# Mutating a nanobody against a Bacillales ATP-binding protein

## The starting design

The target is an ATP-binding domain-containing protein from Bacillales, possibly just one domain of it. The binder is a 125-residue nanobody.

Target sequence: MRYEFEEIKKMIYGFLKSEFHSLGIICKTQVQAREVNQTIKNLSKDVYLLSFDSEEYHEGIIITSTHMAKGLEFDQVIVPFVDEPTYHTELDKSLLYIACTRAMHKFDLLYSGDRTLLLRSE

Starting nanobody: QVQLVESGGGVVQTGDSLMLSCTVSGHILSFPAVGWFRQTPRKQREFVAAILTREDLGIYGNSVKGRFTVSRDNAKNMVYLRMNSLKPEDTAVYFCAVPRSGGTVSSEPEAFSYWGQGTQVTVSS

All structures and outcomes here are computed from predicted interfaces, and none is measured. Numbering is sequential along each chain, with no antibody scheme.

The nanobody's CDR3 runs alongside a target strand, with V105 and S107 forming backbone hydrogen bonds to target L109 and F107, respectively. CDR2 residues L52, E55, L57 and I59 cover a helical surface comprising target K93, L96, Y97 and C100, and R54 forms a salt bridge with target E84. Framework F47 meets target F107, and CDR1 P32 meets target Y111.

Each design mutates the reference, meaning the best design so far.

## Design 1: F31Y

F31, in CDR1, has no stable contact with the target. The verdict on F31Y is essentially unchanged predicted binding, so the reference stands.

The tyrosine finds no lasting partner either. Elsewhere, binder G103 gains a backbone hydrogen bond with target Y111 while binder P32 loses touch with that residue.

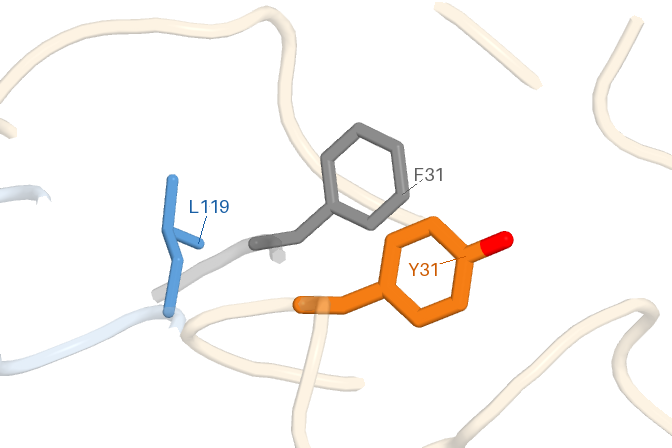
F31Y near target L119, with the old side chain gray, the new one orange and the target blue. In every panel, a dashed line is a polar contact in that particular model; the text follows the consensus of the predictions, so the two can differ.

## Design 2: S106I

S106, in CDR3, hydrogen-bonds to target D108 and the backbone of target F107. Given S106I, the model expects greatly diminished binding, and the mutation is dropped.

No reliable placement emerges for this binder. Isoleucine lacks the hydroxyl and adds greasy bulk beside an acid, which probably disrupts the pairing with the strand.

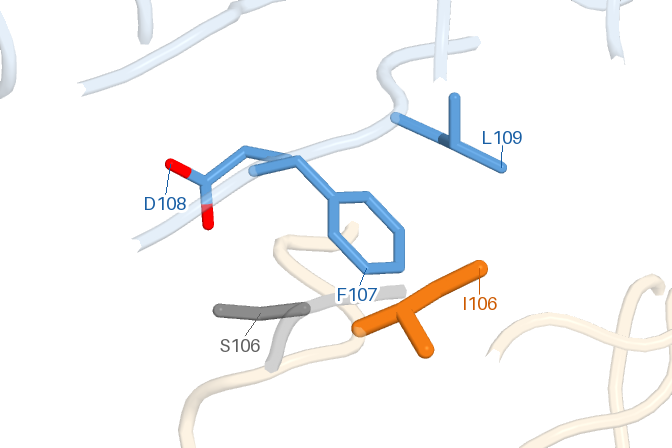
S106I with target F107, D108 and L109.

## Design 3: T104I

T104, also in CDR3, rests against target L110. With T104I, the binder is predicted to bind better, and this becomes the reference.

Isoleucine keeps L110 and reaches target helix residues E7 and M11, while binder G103 gains a backbone hydrogen bond with target Y111. The larger nonpolar side chain likely fills the space between strand and helix more completely.

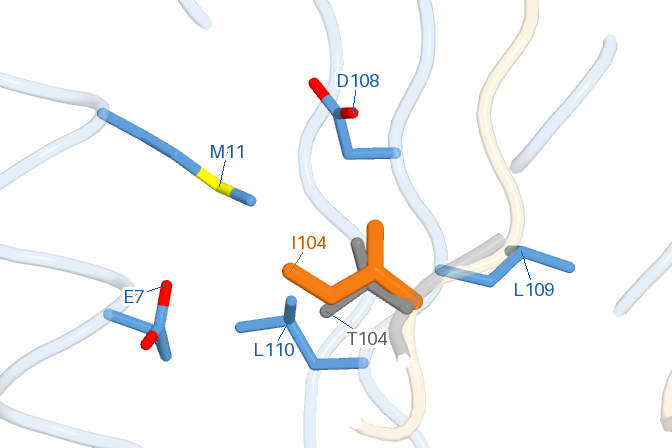
T104I with target E7, M11 and L110.

## Design 4: E108Q

CDR3 residue E108 lies against target K106. The predicted verdict on E108Q is about the same binding, and glutamate stays.

Glutamine keeps the contact, suggesting that the negative charge contributes little despite the neighbouring lysine.

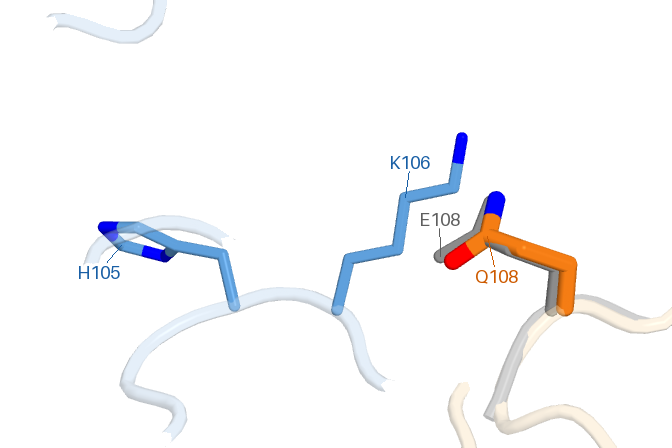
E108Q beside target H105 and K106.

## Design 5: L52D and I59L

In CDR2, L52 touches target L109, and I59 touches target C100 and F107. Given L52D and I59L, the model expects much weaker binding, so neither is kept.

The binder's position becomes uncertain. Burying aspartate against a hydrophobic surface is a plausible cause, but the altered branching at 59 could matter too, and this design cannot separate them.

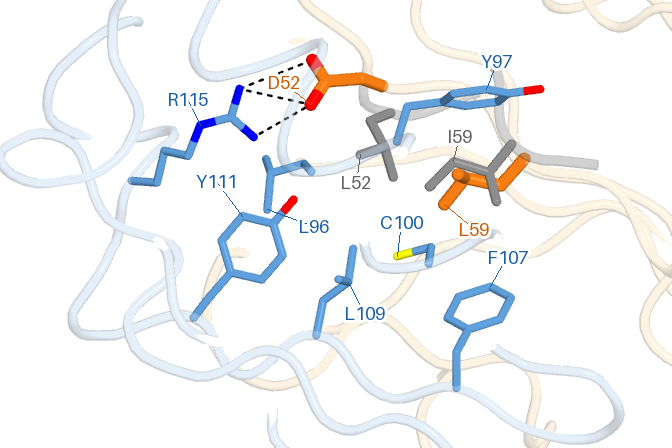
L52D and I59L with target L96, C100, F107 and L109.

## Design 6: V105Y

V105 pairs its backbone with target L109 and nestles against target L109 and Y111. As for V105Y, the binder ends up far worse in predicted binding, and valine remains.

The model cannot settle on a bound arrangement. Tyrosine is probably too large for a site where the backbones must approach closely.

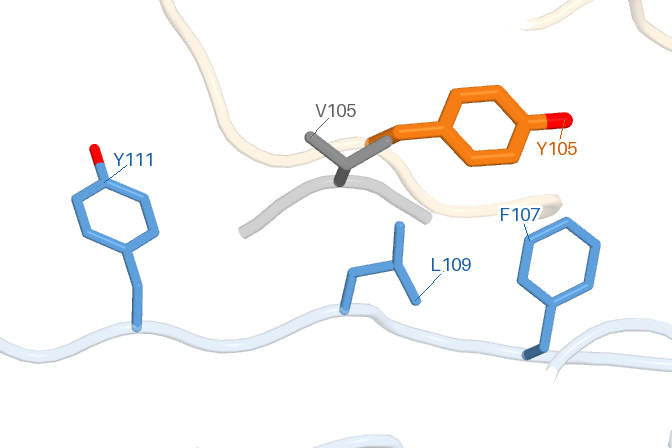
V105Y with target F107, L109 and Y111.

## Design 7: G58E

G58, in CDR2, only grazes target Y97. The verdict on G58E is reduced predicted binding, and the reference is unchanged.

Glutamate gets no better hold on Y97, and binder P32 loses target Y111. These contacts do not clearly explain the decline.

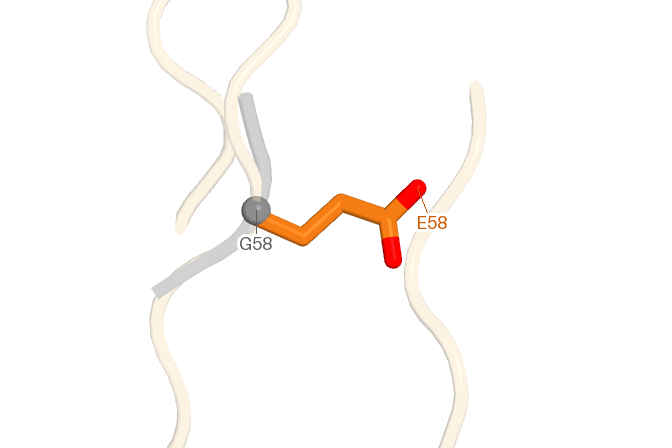
G58E, with no target residue close enough to draw.

## Design 8: E55Y

In the current reference, CDR2 residue E55 leans on target K93, bonds to it through its own backbone, and hydrogen-bonds to target Y111. Given E55Y, the model expects improved binding, making this the new reference.

Tyrosine gives up the Y111 hydrogen bond but keeps both K93 interactions, adds contact with target V82, Y87 and L96, and hydrogen-bonds to the Y87 backbone. Binder I59 also reaches target Y97. The ring appears to fill a largely nonpolar pocket between loop and helix while its hydroxyl finds a partner.

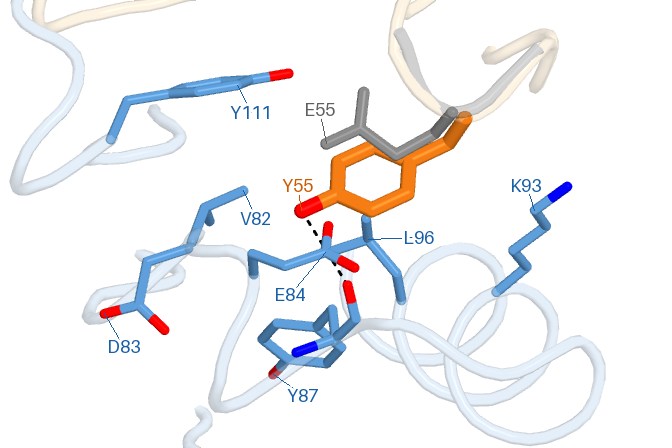
E55Y among target V82, Y87, K93 and L96.

## Design 9: Y55N

Binder Y55 now sits among target V82, Y87, K93 and L96. With Y55N, the binder is predicted to bind far worse, so tyrosine stays.

No dependable complex is predicted. Asparagine can hydrogen-bond, but is probably too short and polar to replace the ring.

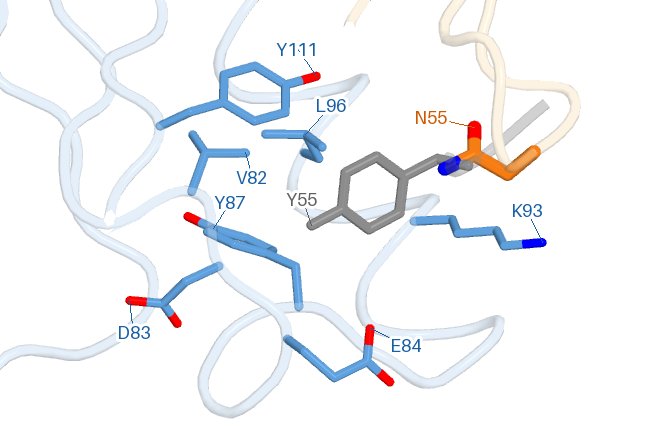
Y55N laid onto the earlier design's pose, with target V82, Y87, K93 and L96.

## Design 10: S30R

S30, in CDR1, contacts target R120 in the reference. The verdict on S30R is little change in predicted binding, and it is not adopted.

Arginine holds no consistent target contact, which suggests that the serine's contact is dispensable.

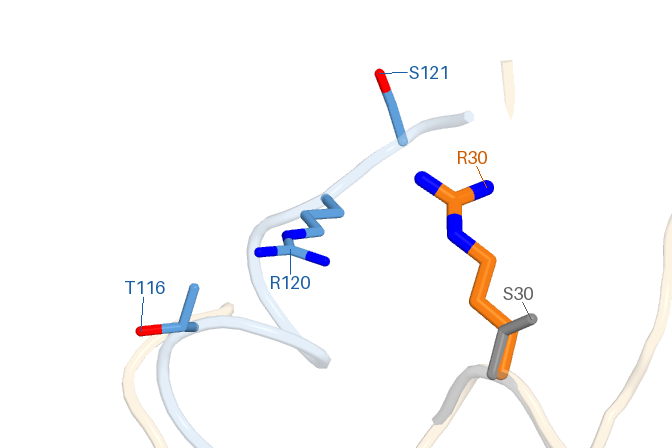
S30R near target T116, R120 and S121.

## Design 11: Y55D

Binder Y55 occupies its pocket and hydrogen-bonds to the backbone of target Y87. Given Y55D, the model expects sharply diminished binding, and the reference holds.

Aspartate retains only the interactions with target K93, and binder I59 loses target Y97. As with asparagine, a short polar side chain likely leaves the pocket unfilled.

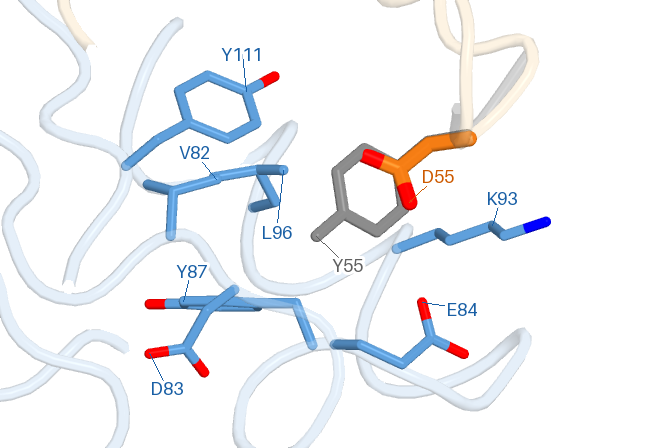
Y55D with target V82, E84, Y87 and K93.

## Design 12: G58L

Binder G58 makes only glancing contact with target Y97. As for G58L, the binder ends up weaker in the prediction, and glycine is retained.

Leucine also just brushes Y97, which binder I59 no longer touches. Since both a charged and a nonpolar replacement fall short, the loop may need glycine's flexibility or small size.

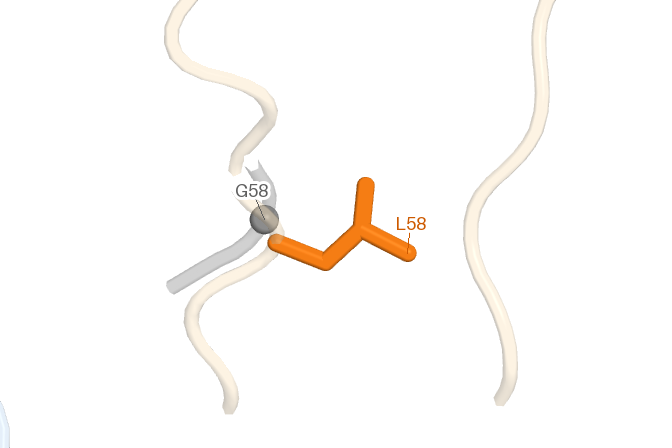
G58L, with no target residue within drawing range.

## Design 13: S107L

Binder S107 rests on target F107 and hydrogen-bonds with its backbone. The verdict on S107L is greatly reduced predicted binding, so it is discarded.

Leucine still touches F107, but the hydrogen bonds vanish and the nanobody shifts. Binder F47, I59 and I104 lose target F107, Y97 and M11, respectively, and I104 picks up target Y3. A bulky side chain unable to hydrogen-bond seems to unseat the strand pairing.

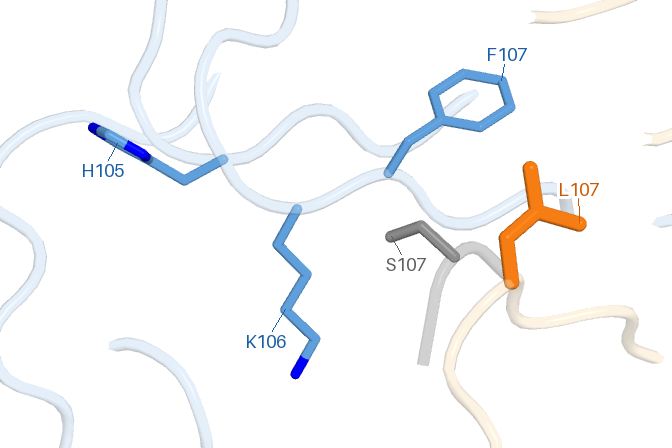
S107L beside target H105, K106 and F107.

## Design 14: Y55L and S107T

Binder Y55 fills the pocket beside target Y87, and binder S107 bonds to target F107. Given Y55L and S107T, the model expects diminished binding, and neither is carried forward.

Leucine keeps only the target K93 interactions. Binder L57 and I59 lose target Y97, and I59 also loses target C100. Threonine preserves serine's hydrogen bonds and adds contact with target K106. The missing ring is therefore the likelier cause, although neither mutation is tested alone.

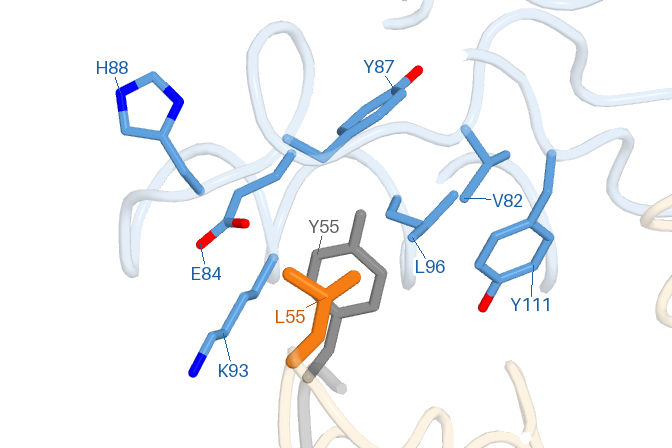
Y55L with target V82, Y87, K93 and L96.

## Design 15: G102K and S107N

In CDR3, G102 skims target L117, while S107 holds the backbone of target F107. With G102K and S107N, the binder is predicted to bind better, and both enter the reference.

Lysine only brushes target Y111. Asparagine preserves the F107 interactions, touches target K106 and adds a hydrogen bond to the backbone of target H105. Its amide may extend the polar network along the strand, but the gain can be credited only to the pair.

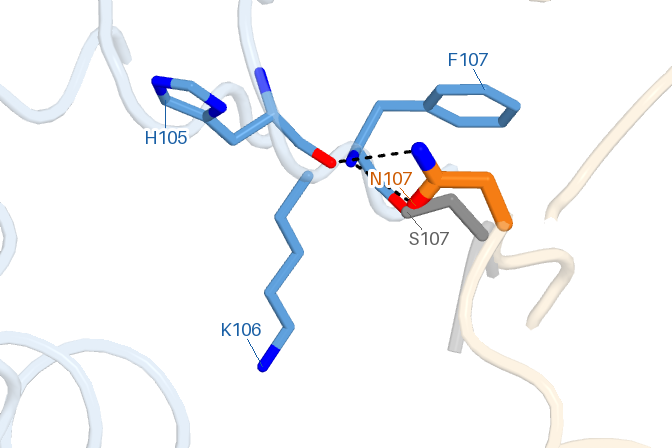
S107N with target H105, K106 and F107.

## Design 16: K102R and G103R

Binder K102 lightly touches target Y111, and binder G103 pairs with that residue's backbone. The verdict on K102R and G103R is about the same predicted binding, so the reference stays.

R102 remains marginal. R103 keeps the backbone bond and contacts target Y3 and R115, but repulsion from the positively charged R115 may offset the added packing.

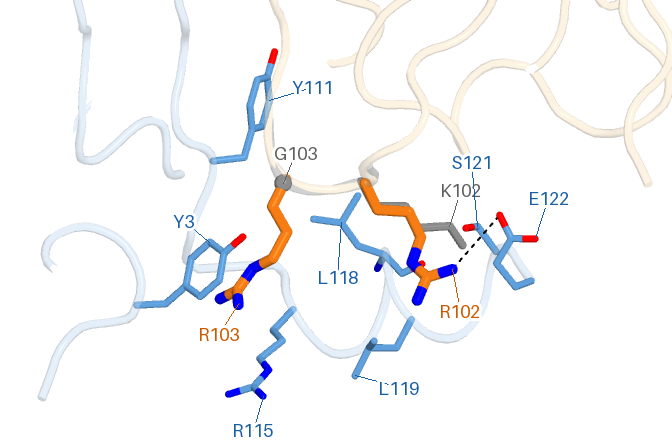
K102R and G103R with target Y3, Y111 and R115.

## The final design

Design 15 is the best overall, carrying E55Y, G102K, T104I and S107N. Its interface is confidently modelled, and its predicted binding is far better than that of the starting design.

Final nanobody: QVQLVESGGGVVQTGDSLMLSCTVSGHILSFPAVGWFRQTPRKQREFVAAILTRYDLGIYGNSVKGRFTVSRDNAKNMVYLRMNSLKPEDTAVYFCAVPRSKGIVSNEPEAFSYWGQGTQVTVSS

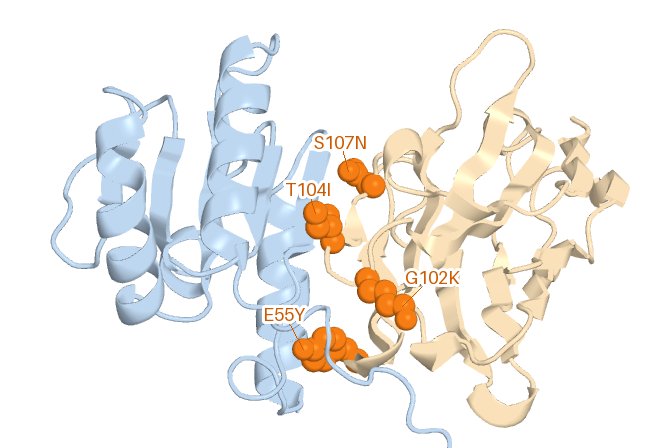
The final complex, with the target pale blue, the binder pale orange and the side chains that differ from the start as orange spheres.

## What this target wants

The predictions favor a CDR3 whose backbone pairs with the target from F107 to Y111. Along it, the binder does best with hydrophobic isoleucine at 104, compact valine at 105, serine at 106 and a small hydrogen-bonding residue at 107, where asparagine accompanies K102 in the best design.

In CDR2, they favor tyrosine at 55, reaching target V82, Y87, K93 and L96, and glycine at 58. Binder L52, L57 and I59, with framework F47, supply the hydrophobic cover over the target's helix and strand.

The changes to avoid are short polar residues at 55, glutamate or leucine at 58, a large ring at 105, bulky nonpolar residues at 106 or 107, and L52D combined with I59L. The mutations tried at binder positions 30, 31 and 108, and the paired arginines at 102 and 103, make little predicted difference.